The target is a carrier domain-containing protein from the Rhizobium/Agrobacterium group.

Target sequence: MLDVRSIIRFSLEQSGLGPTRIAEVLAGSQMFGATGILNSLELVHFVARLSEELNIDVFTFMSDLDITSSTAFQSIDDLSRFIESKVNRAA

Starting antibody Fv, with each chain numbered sequentially: VH: EVKLEESGGGLVQPGGSMKLSCAASGFTFSDHAMNWVRQSPEKGLEWVAEIRSKAQNYAIYYAESVKERFTILRDDSKSSVYLQMNSLRAEDTGIYYCSRAIEIPDYGISLGMDVWGAGTTVTVSS VL: DIQMTQSPTSLSASVGETVTITCRTSENIFLFFTWYQQKQGKSPQVLVYNADNLGDGVPSRFSGSGSGTQYSLKINSLQPEDFGTYYCQHIGEYSTTFGGGTKLEIK

Computed backbone of the complex, before any changes:
Amino acid sequence: MLDVRSIIRFSLEQSGLGPTRIAEVLAGSQMFGATGILNSLELVHFVARLSEELNIDVFTFMSDLDITSSTAFQSIDDLSRFIESKVNRAA
Amino acid sequence: EVKLEESGGGLVQPGGSMKLSCAASGFTFSDHAMNWVRQSPEKGLEWVAEIRSKAQNYAIYYAESVKERFTILRDDSKSSVYLQMNSLRAEDTGIYYCSRAIEIPDYGISLGMDVWGAGTTVTVSS
Amino acid sequence: DIQMTQSPTSLSASVGETVTITCRTSENIFLFFTWYQQKQGKSPQVLVYNADNLGDGVPSRFSGSGSGTQYSLKINSLQPEDFGTYYCQHIGEYSTTFGGGTKLEIK
Repeated sequence: MLDVRSIIRFSLEQSGLGPTRIAEVLAGSQMFGATGILNSLELVHFVARLSEELNIDVFTFMSDLDITSSTAFQSIDDLSRFIESKVNRAA
Repeated sequence: EVKLEESGGGLVQPGGSMKLSCAASGFTFSDHAMNWVRQSPEKGLEWVAEIRSKAQNYAIYYAESVKERFTILRDDSKSSVYLQMNSLRAEDTGIYYCSRAIEIPDYGISLGMDVWGAGTTVTVSS
Repeated sequence: DIQMTQSPTSLSASVGETVTITCRTSENIFLFFTWYQQKQGKSPQVLVYNADNLGDGVPSRFSGSGSGTQYSLKINSLQPEDFGTYYCQHIGEYSTTFGGGTKLEIK
């Protein structure tokens, strides 16, 4: 049984974020962008950890993310929906 | 002081062979992917080959232009990386740099190259 | 393969000016993007890695930005030591590509 929010929290912890910033992400704060909680290096680290936890090839996962036209990093809910769409695919 | 020092360049005829060496010091060599990058006036900087760290099982990648003609090797006990170049062509002429990758810890994903040697010149000419 | 289009190819500017160099990619590259400076007769040196992270010892007048298919290097208050050639780089899973370079000359 996949708990996407727990996987996200674990991946944030493993990327070096402190508990205050993790709590802000979990509360729905924008994850990346001008006011985002993560900087670019933290984001790449986080996505790498997230892809490992989901057992998805990191470059395949990143190619499906389009940060110029995607809303995936606008909130944890948006990211959760993106992840659910990737892990619920049939074959 | 972190340092990379290339050697082995020189003049070689088309079809010939040459081996470049790069000696590293000042860091834990086995923890880093290593690269060869060449430079010419016509093409600017051109990546040639990468050999990944021990943790990444020494995986090797080549630019298409050199595939099957060049071989990258490393010897962690000597903190050295090598480039064996065979069937050399005029277009292989340039300055060859050895470089150390910046990596995401634990994943071996490169973010760029933070340490470069001074380069060694290879001239392929009749 | 990822095509890299670096512009401008050359640029002349005065000390104290602000300049911007741009690199476009043929596909989204998710921040795997790095800028290098090469001074005449020297090897390249990393300036900005992962799109916007300054390399060690790089002055704060350099900054990187961008995402997706467009990335920029900005140099505020240009100094005489900043002239040289600037290269962008995309880093992929199995290969990497450099841009064609931008020669920055102090006028």

All structures and binding effects described here are computed predictions, and none has been measured.

## Candidate 1: heavy position 111

With heavy L111D, in CDR-H3, the Fv is predicted to bind worse. The leucine only grazes target Leu41, and the aspartate variant cannot be placed reliably, so contacts explain little. A charge may be costly beside this nonpolar spot. The starting design remains the template, the best so far and the basis for new mutations.

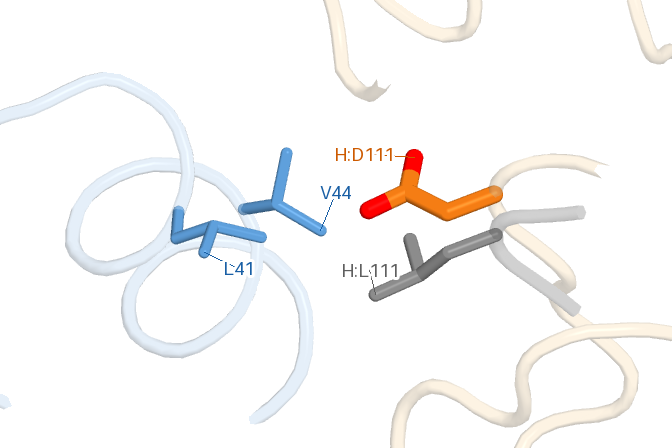
Heavy L111D near target Leu41 and Val44, with the old side chain gray, the new one orange and target residues blue. In every panel, a dashed line is a polar contact in that particular model; the discussion ignores those that don't recur across predictions.

## Candidate 2: heavy 105 and light 50

Heavy P105S with light N50Y leaves predicted binding about the same. Light Asn50, in CDR-L2, hydrogen-bonds to target Ser40 and rests against Leu41. Tyrosine trades those bonds for packing across target Ser40, Leu41 and Val44, while light Phe30 and Leu31 lose some hydrophobic contacts. Heavy Ser105 gives up the proline's faint touch on target His45. The changes may cancel, and neither mutation is kept.

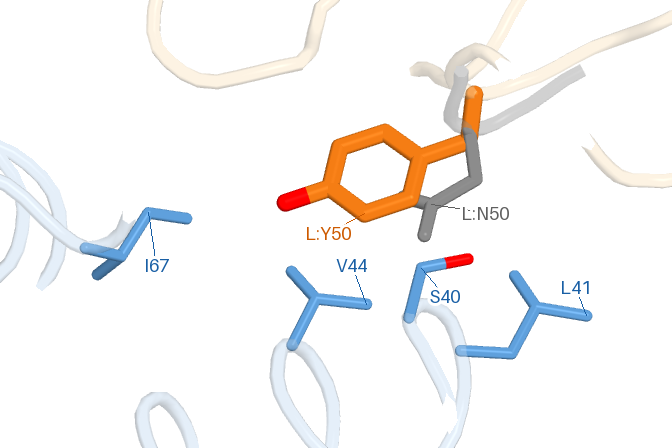
Light N50Y with target Ser40, Leu41, Val44 and Ile67.

## Candidate 3: heavy 104 and light 93

Pairing heavy I104G with light E93Q makes no clear predicted difference. Glycine loses the isoleucine's packing against target Val44 and His45, and several contacts elsewhere disappear, although heavy Pro105 now meets target Ala48. In CDR-L3, glutamine stays against target Phe59 while removing a negative charge near Asp57. That relief could offset the lost packing. The template is unchanged.

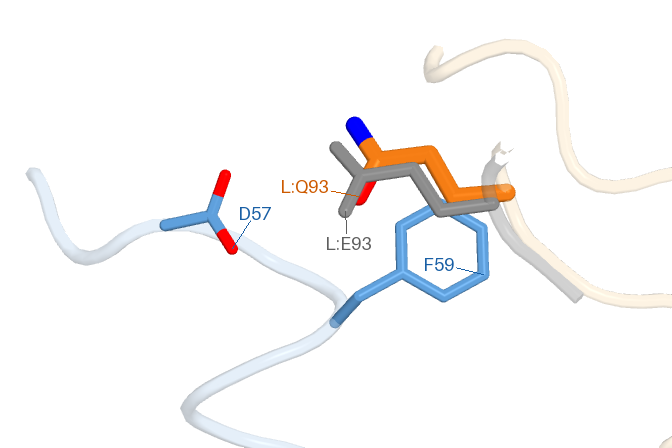
Light E93Q beside target Asp57 and Phe59.

## Candidate 4: light 31 and 93

Light L31T/E93D brings a predicted loss and is dropped. In the template, Leu31 of CDR-L1 lies against target Phe32, Ser40, Val44 and Ile67. Threonine is shorter and more polar, while aspartate preserves the negative charge that sat near target Asp57. Either could hurt, and the variant has no dependable bound model to inspect.

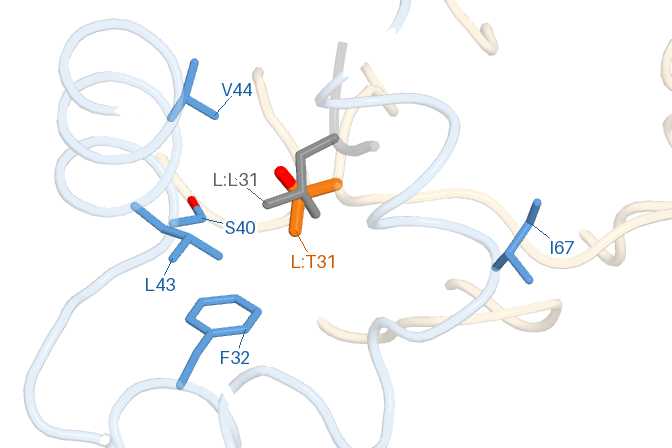
Light L31T among target Phe32, Ser40, Leu43, Val44 and Ile67.

## Candidate 5: light 31

Light L31N alone is expected to give a weaker binder, so leucine stays. The new contacts are uncertain, but this time the effect belongs to one position. Asparagine is close to leucine in size, which suggests that its polar amide is a poor match for this largely hydrophobic patch.

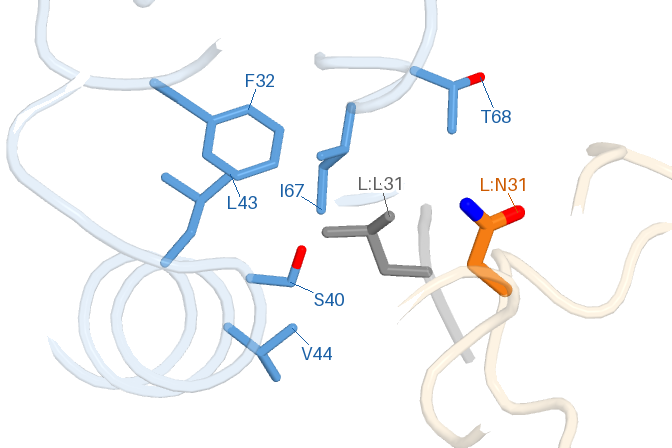
Light L31N with nearby target residues, including Phe32, Val44 and Ile67.

## Candidate 6: heavy 111 and light 93

The modelled interface deteriorates with heavy L111F and light E93D, and the template stands. No trustworthy placement emerges. Phenylalanine might crowd the space near target Leu41, but light Asp93 has now appeared in two unfavorable pairs and is equally suspect.

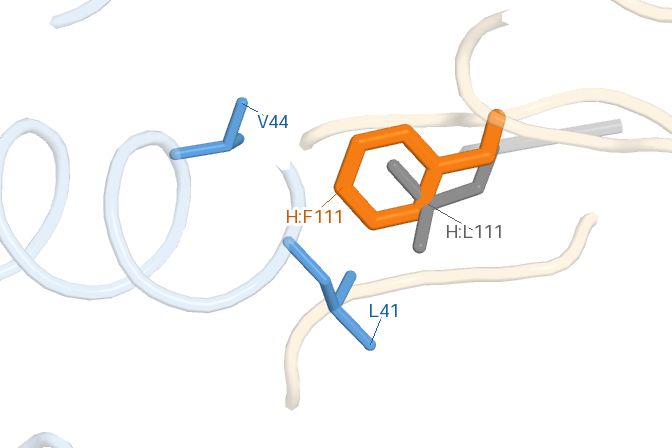
Heavy L111F near target Leu41 and Val44.

## Candidate 7: heavy 107 and light 31

Heavy Y107F with light L31V is predicted to bind about as well as the template and is not adopted. Without its hydroxyl, the CDR-H3 ring loses hydrogen bonds to target Arg49 and Glu52. It also leaves His45, yet still lies against Ala48, Arg49 and Glu52. Light Val31 retains only the contact with target Ser40. Ring packing at the first site and nonpolar character at the second may be enough.

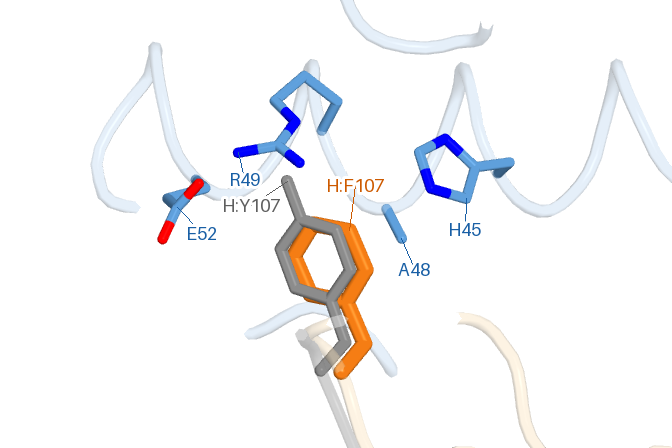
Heavy Y107F with target His45, Ala48, Arg49 and Glu52.

## Candidate 8: light 53 and 93

Light N53I/E93R yields a predicted gain and becomes the template. Arginine turns the like-charge encounter with target Asp57 into a salt bridge and still packs against Phe59. In CDR-L2, isoleucine exchanges a hydrogen bond to target Ser40 for hydrophobic contact with Leu41. Both changes make chemical sense, though their contributions cannot be separated.

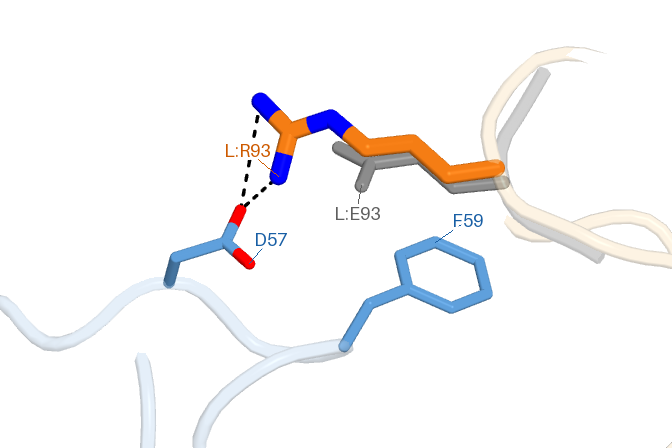
Light E93R beside target Asp57 and Phe59.

## Candidate 9: light 29

Predicted binding is essentially unchanged by light I29V. Neither side chain makes lasting contact with the target, and CDR-L1 apparently tolerates being one carbon lighter here. The template keeps isoleucine.

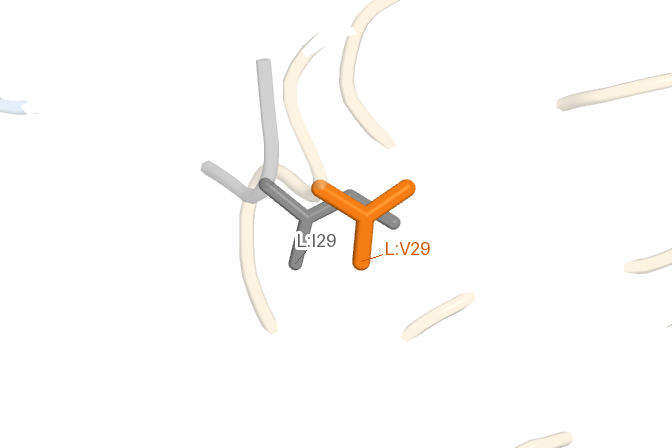
Light I29V, with no target residue close enough to draw.

## Candidate 10: heavy 104 and light 31

Heavy I104V with light L31Y produces a large predicted loss and is discarded. In the template, heavy Ile104 meets target Val44 and His45, while light Leu31 meets target Ser40, Val44 and Ile67. The variant has no reliable binding geometry. Since an earlier pair tolerated even glycine at heavy 104, I suspect the tyrosine is too bulky for the leucine's site, though this pair cannot establish that.

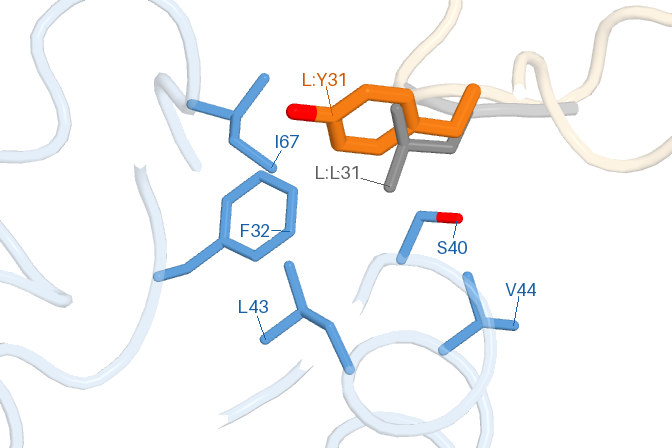
Light L31Y laid onto the earlier design's pose, with target Phe32, Ser40, Leu43, Val44 and Ile67.

## Candidate 11: light 91

Light I91P is predicted to bind better and is carried forward. Neither isoleucine nor proline steadily touches the target, so contacts do not explain the result. Proline restricts the backbone and might hold CDR-L3, including Arg93, in a useful shape, but that is conjecture.

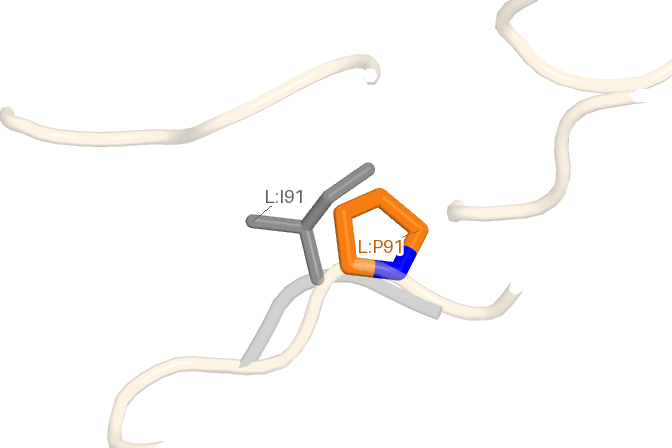
Light I91P, with no target residue within drawing range.

## Candidate 12: heavy 104 and light 52

Combining heavy I104F and light D52V is expected to make a far weaker binder, and neither is retained. Light Asp52 hydrogen-bonds to target Ser40, whereas valine hardly reaches it. Heavy Phe104 keeps the contacts with target Val44 and His45. Elsewhere, light Asn50 gains packing on target Ser40 and heavy Ile109 leaves target Val58. An unreplaced hydrogen bond or a shifted CDR-H3 could contribute, although neither clearly accounts for so large an effect.

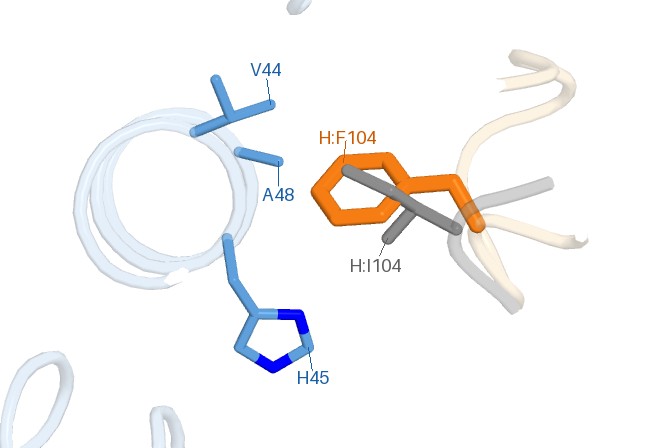
Heavy I104F with target Val44, His45 and Ala48.

## Candidate 13: heavy 32 and light 28

The modelled interface improves with heavy H32Q and light N28G, giving a new template. Heavy position 32, in CDR-H1, has no stable target contact before or after, and light position 28 only brushes target Asp66 in either form. Nearby, however, light Phe30 gains packing and a backbone hydrogen bond to that aspartate. Glycine may let CDR-L1 settle closer, though an indirect contribution from the heavy mutation remains possible. Heavy Ile109 again leaves target Val58, so that contact seems dispensable.

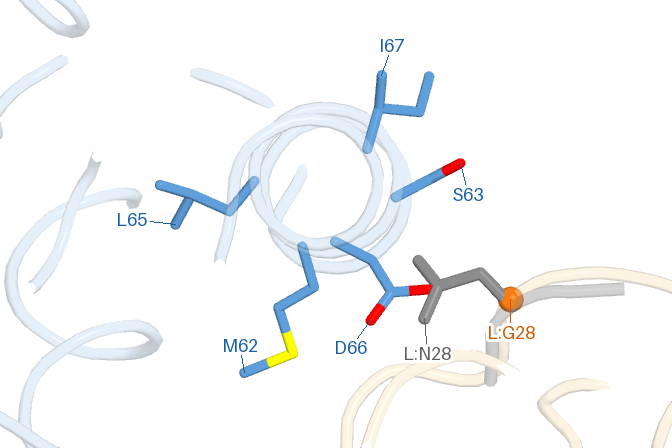
Light N28G near target Met62, Ser63, Leu65, Asp66 and Ile67.

## Candidate 14: heavy 106 and light 52

With heavy D106E and light D52F, the Fv is expected to be a stronger binder, and both enter the template. Light Phe52 gives up the hydrogen bond to target Ser40 but lays its ring against target Phe32 and Ser40, plausibly supplying packing that valine could not. Neither acidic residue at heavy 106 engages the target steadily, and heavy Ile104 loses contact with target Val44. The ring is the more visible explanation, but it is not tested alone.

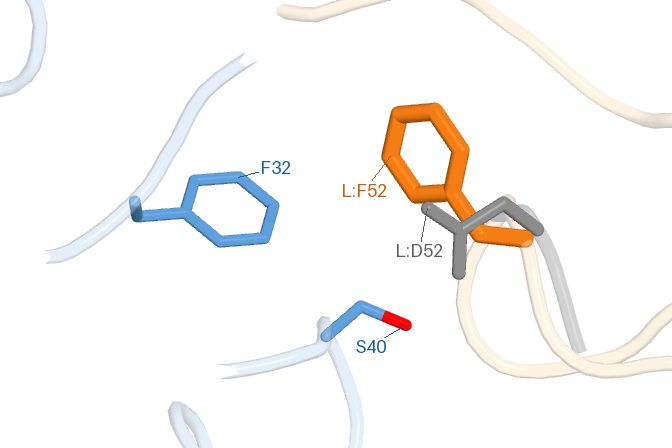
Light D52F beside target Phe32 and Ser40.

## Candidate 15: heavy 109 and light 52

Heavy I109K with light F52H is predicted to bind far worse, leaving the template in place. Histidine keeps the contact with target Ser40 but loses target Phe32. Lysine packs against target Phe59 as isoleucine did, yet brings a charge to a hydrophobic surface. Heavy Tyr107 also loses its hydrogen bond to target Glu52. Reduced aromatic packing and the cost of stripping water from lysine could both matter.

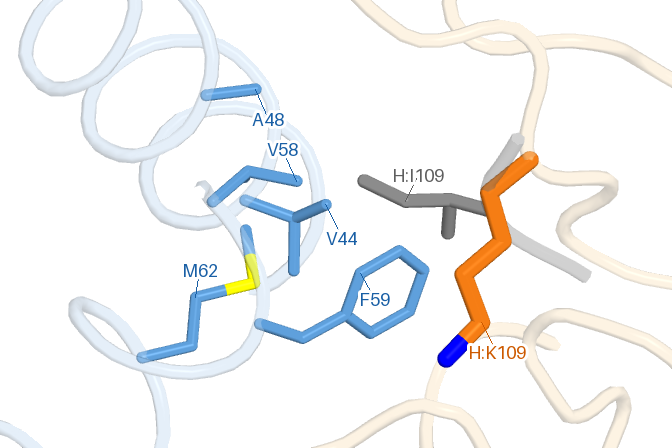
Heavy I109K with target Val44, Ala48, Val58, Phe59 and Met62.

## The resulting design

Candidate 14 is the best overall and is predicted to bind far better than the start, with a confidently modelled interface. It carries heavy H32Q/D106E and light N28G/D52F/N53I/I91P/E93R.

Final sequence: VH: EVKLEESGGGLVQPGGSMKLSCAASGFTFSDQAMNWVRQSPEKGLEWVAEIRSKAQNYAIYYAESVKERFTILRDDSKSSVYLQMNSLRAEDTGIYYCSRAIEIPEYGISLGMDVWGAGTTVTVSS VL: DIQMTQSPTSLSASVGETVTITCRTSEGIFLFFTWYQQKQGKSPQVLVYNAFILGDGVPSRFSGSGSGTQYSLKINSLQPEDFGTYYCQHPGRYSTTFGGGTKLEIK

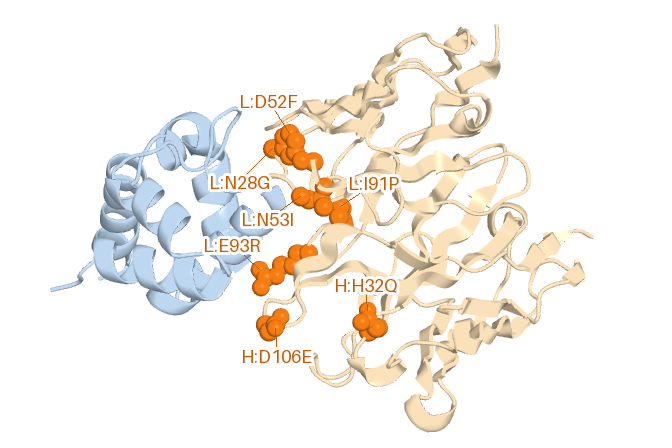
The whole final complex, with the target pale blue, the binder pale orange and side chains that differ from the start as orange spheres.

## What this target wants

The predictions favor nonpolar packing over the target's helices, supported by well-placed polar contacts. Aromatic light Phe30 and Phe32 together cover target Leu43, Val44 and Met62. Light Leu31 and Phe52 meet target Phe32 and Ser40, with a modest aliphatic side chain apparently suiting position 31 and a hydrophobic ring suiting 52. Light Ile53 covers target Leu41. From CDR-H3, Ile104 meets target His45, Ile109 meets target Phe59, and Tyr107 lies against target Ala48 and Glu52, where its ring may matter more than its hydroxyl.

The favored polar contacts are light Asn50 hydrogen-bonding to target Ser40, the light Phe30 backbone bonding to target Asp66, and a positive side chain at light 93 facing target Asp57. Light Pro91, and possibly Gly28, may help through loop shape.

The predictions argue against aspartate at heavy 111 and a polar amide at light 31. Evidence from paired mutations also cautions, less firmly, against threonine or tyrosine at light 31, valine or histidine at light 52, aspartate at light 93, phenylalanine at heavy 104 or 111, and lysine at heavy 109.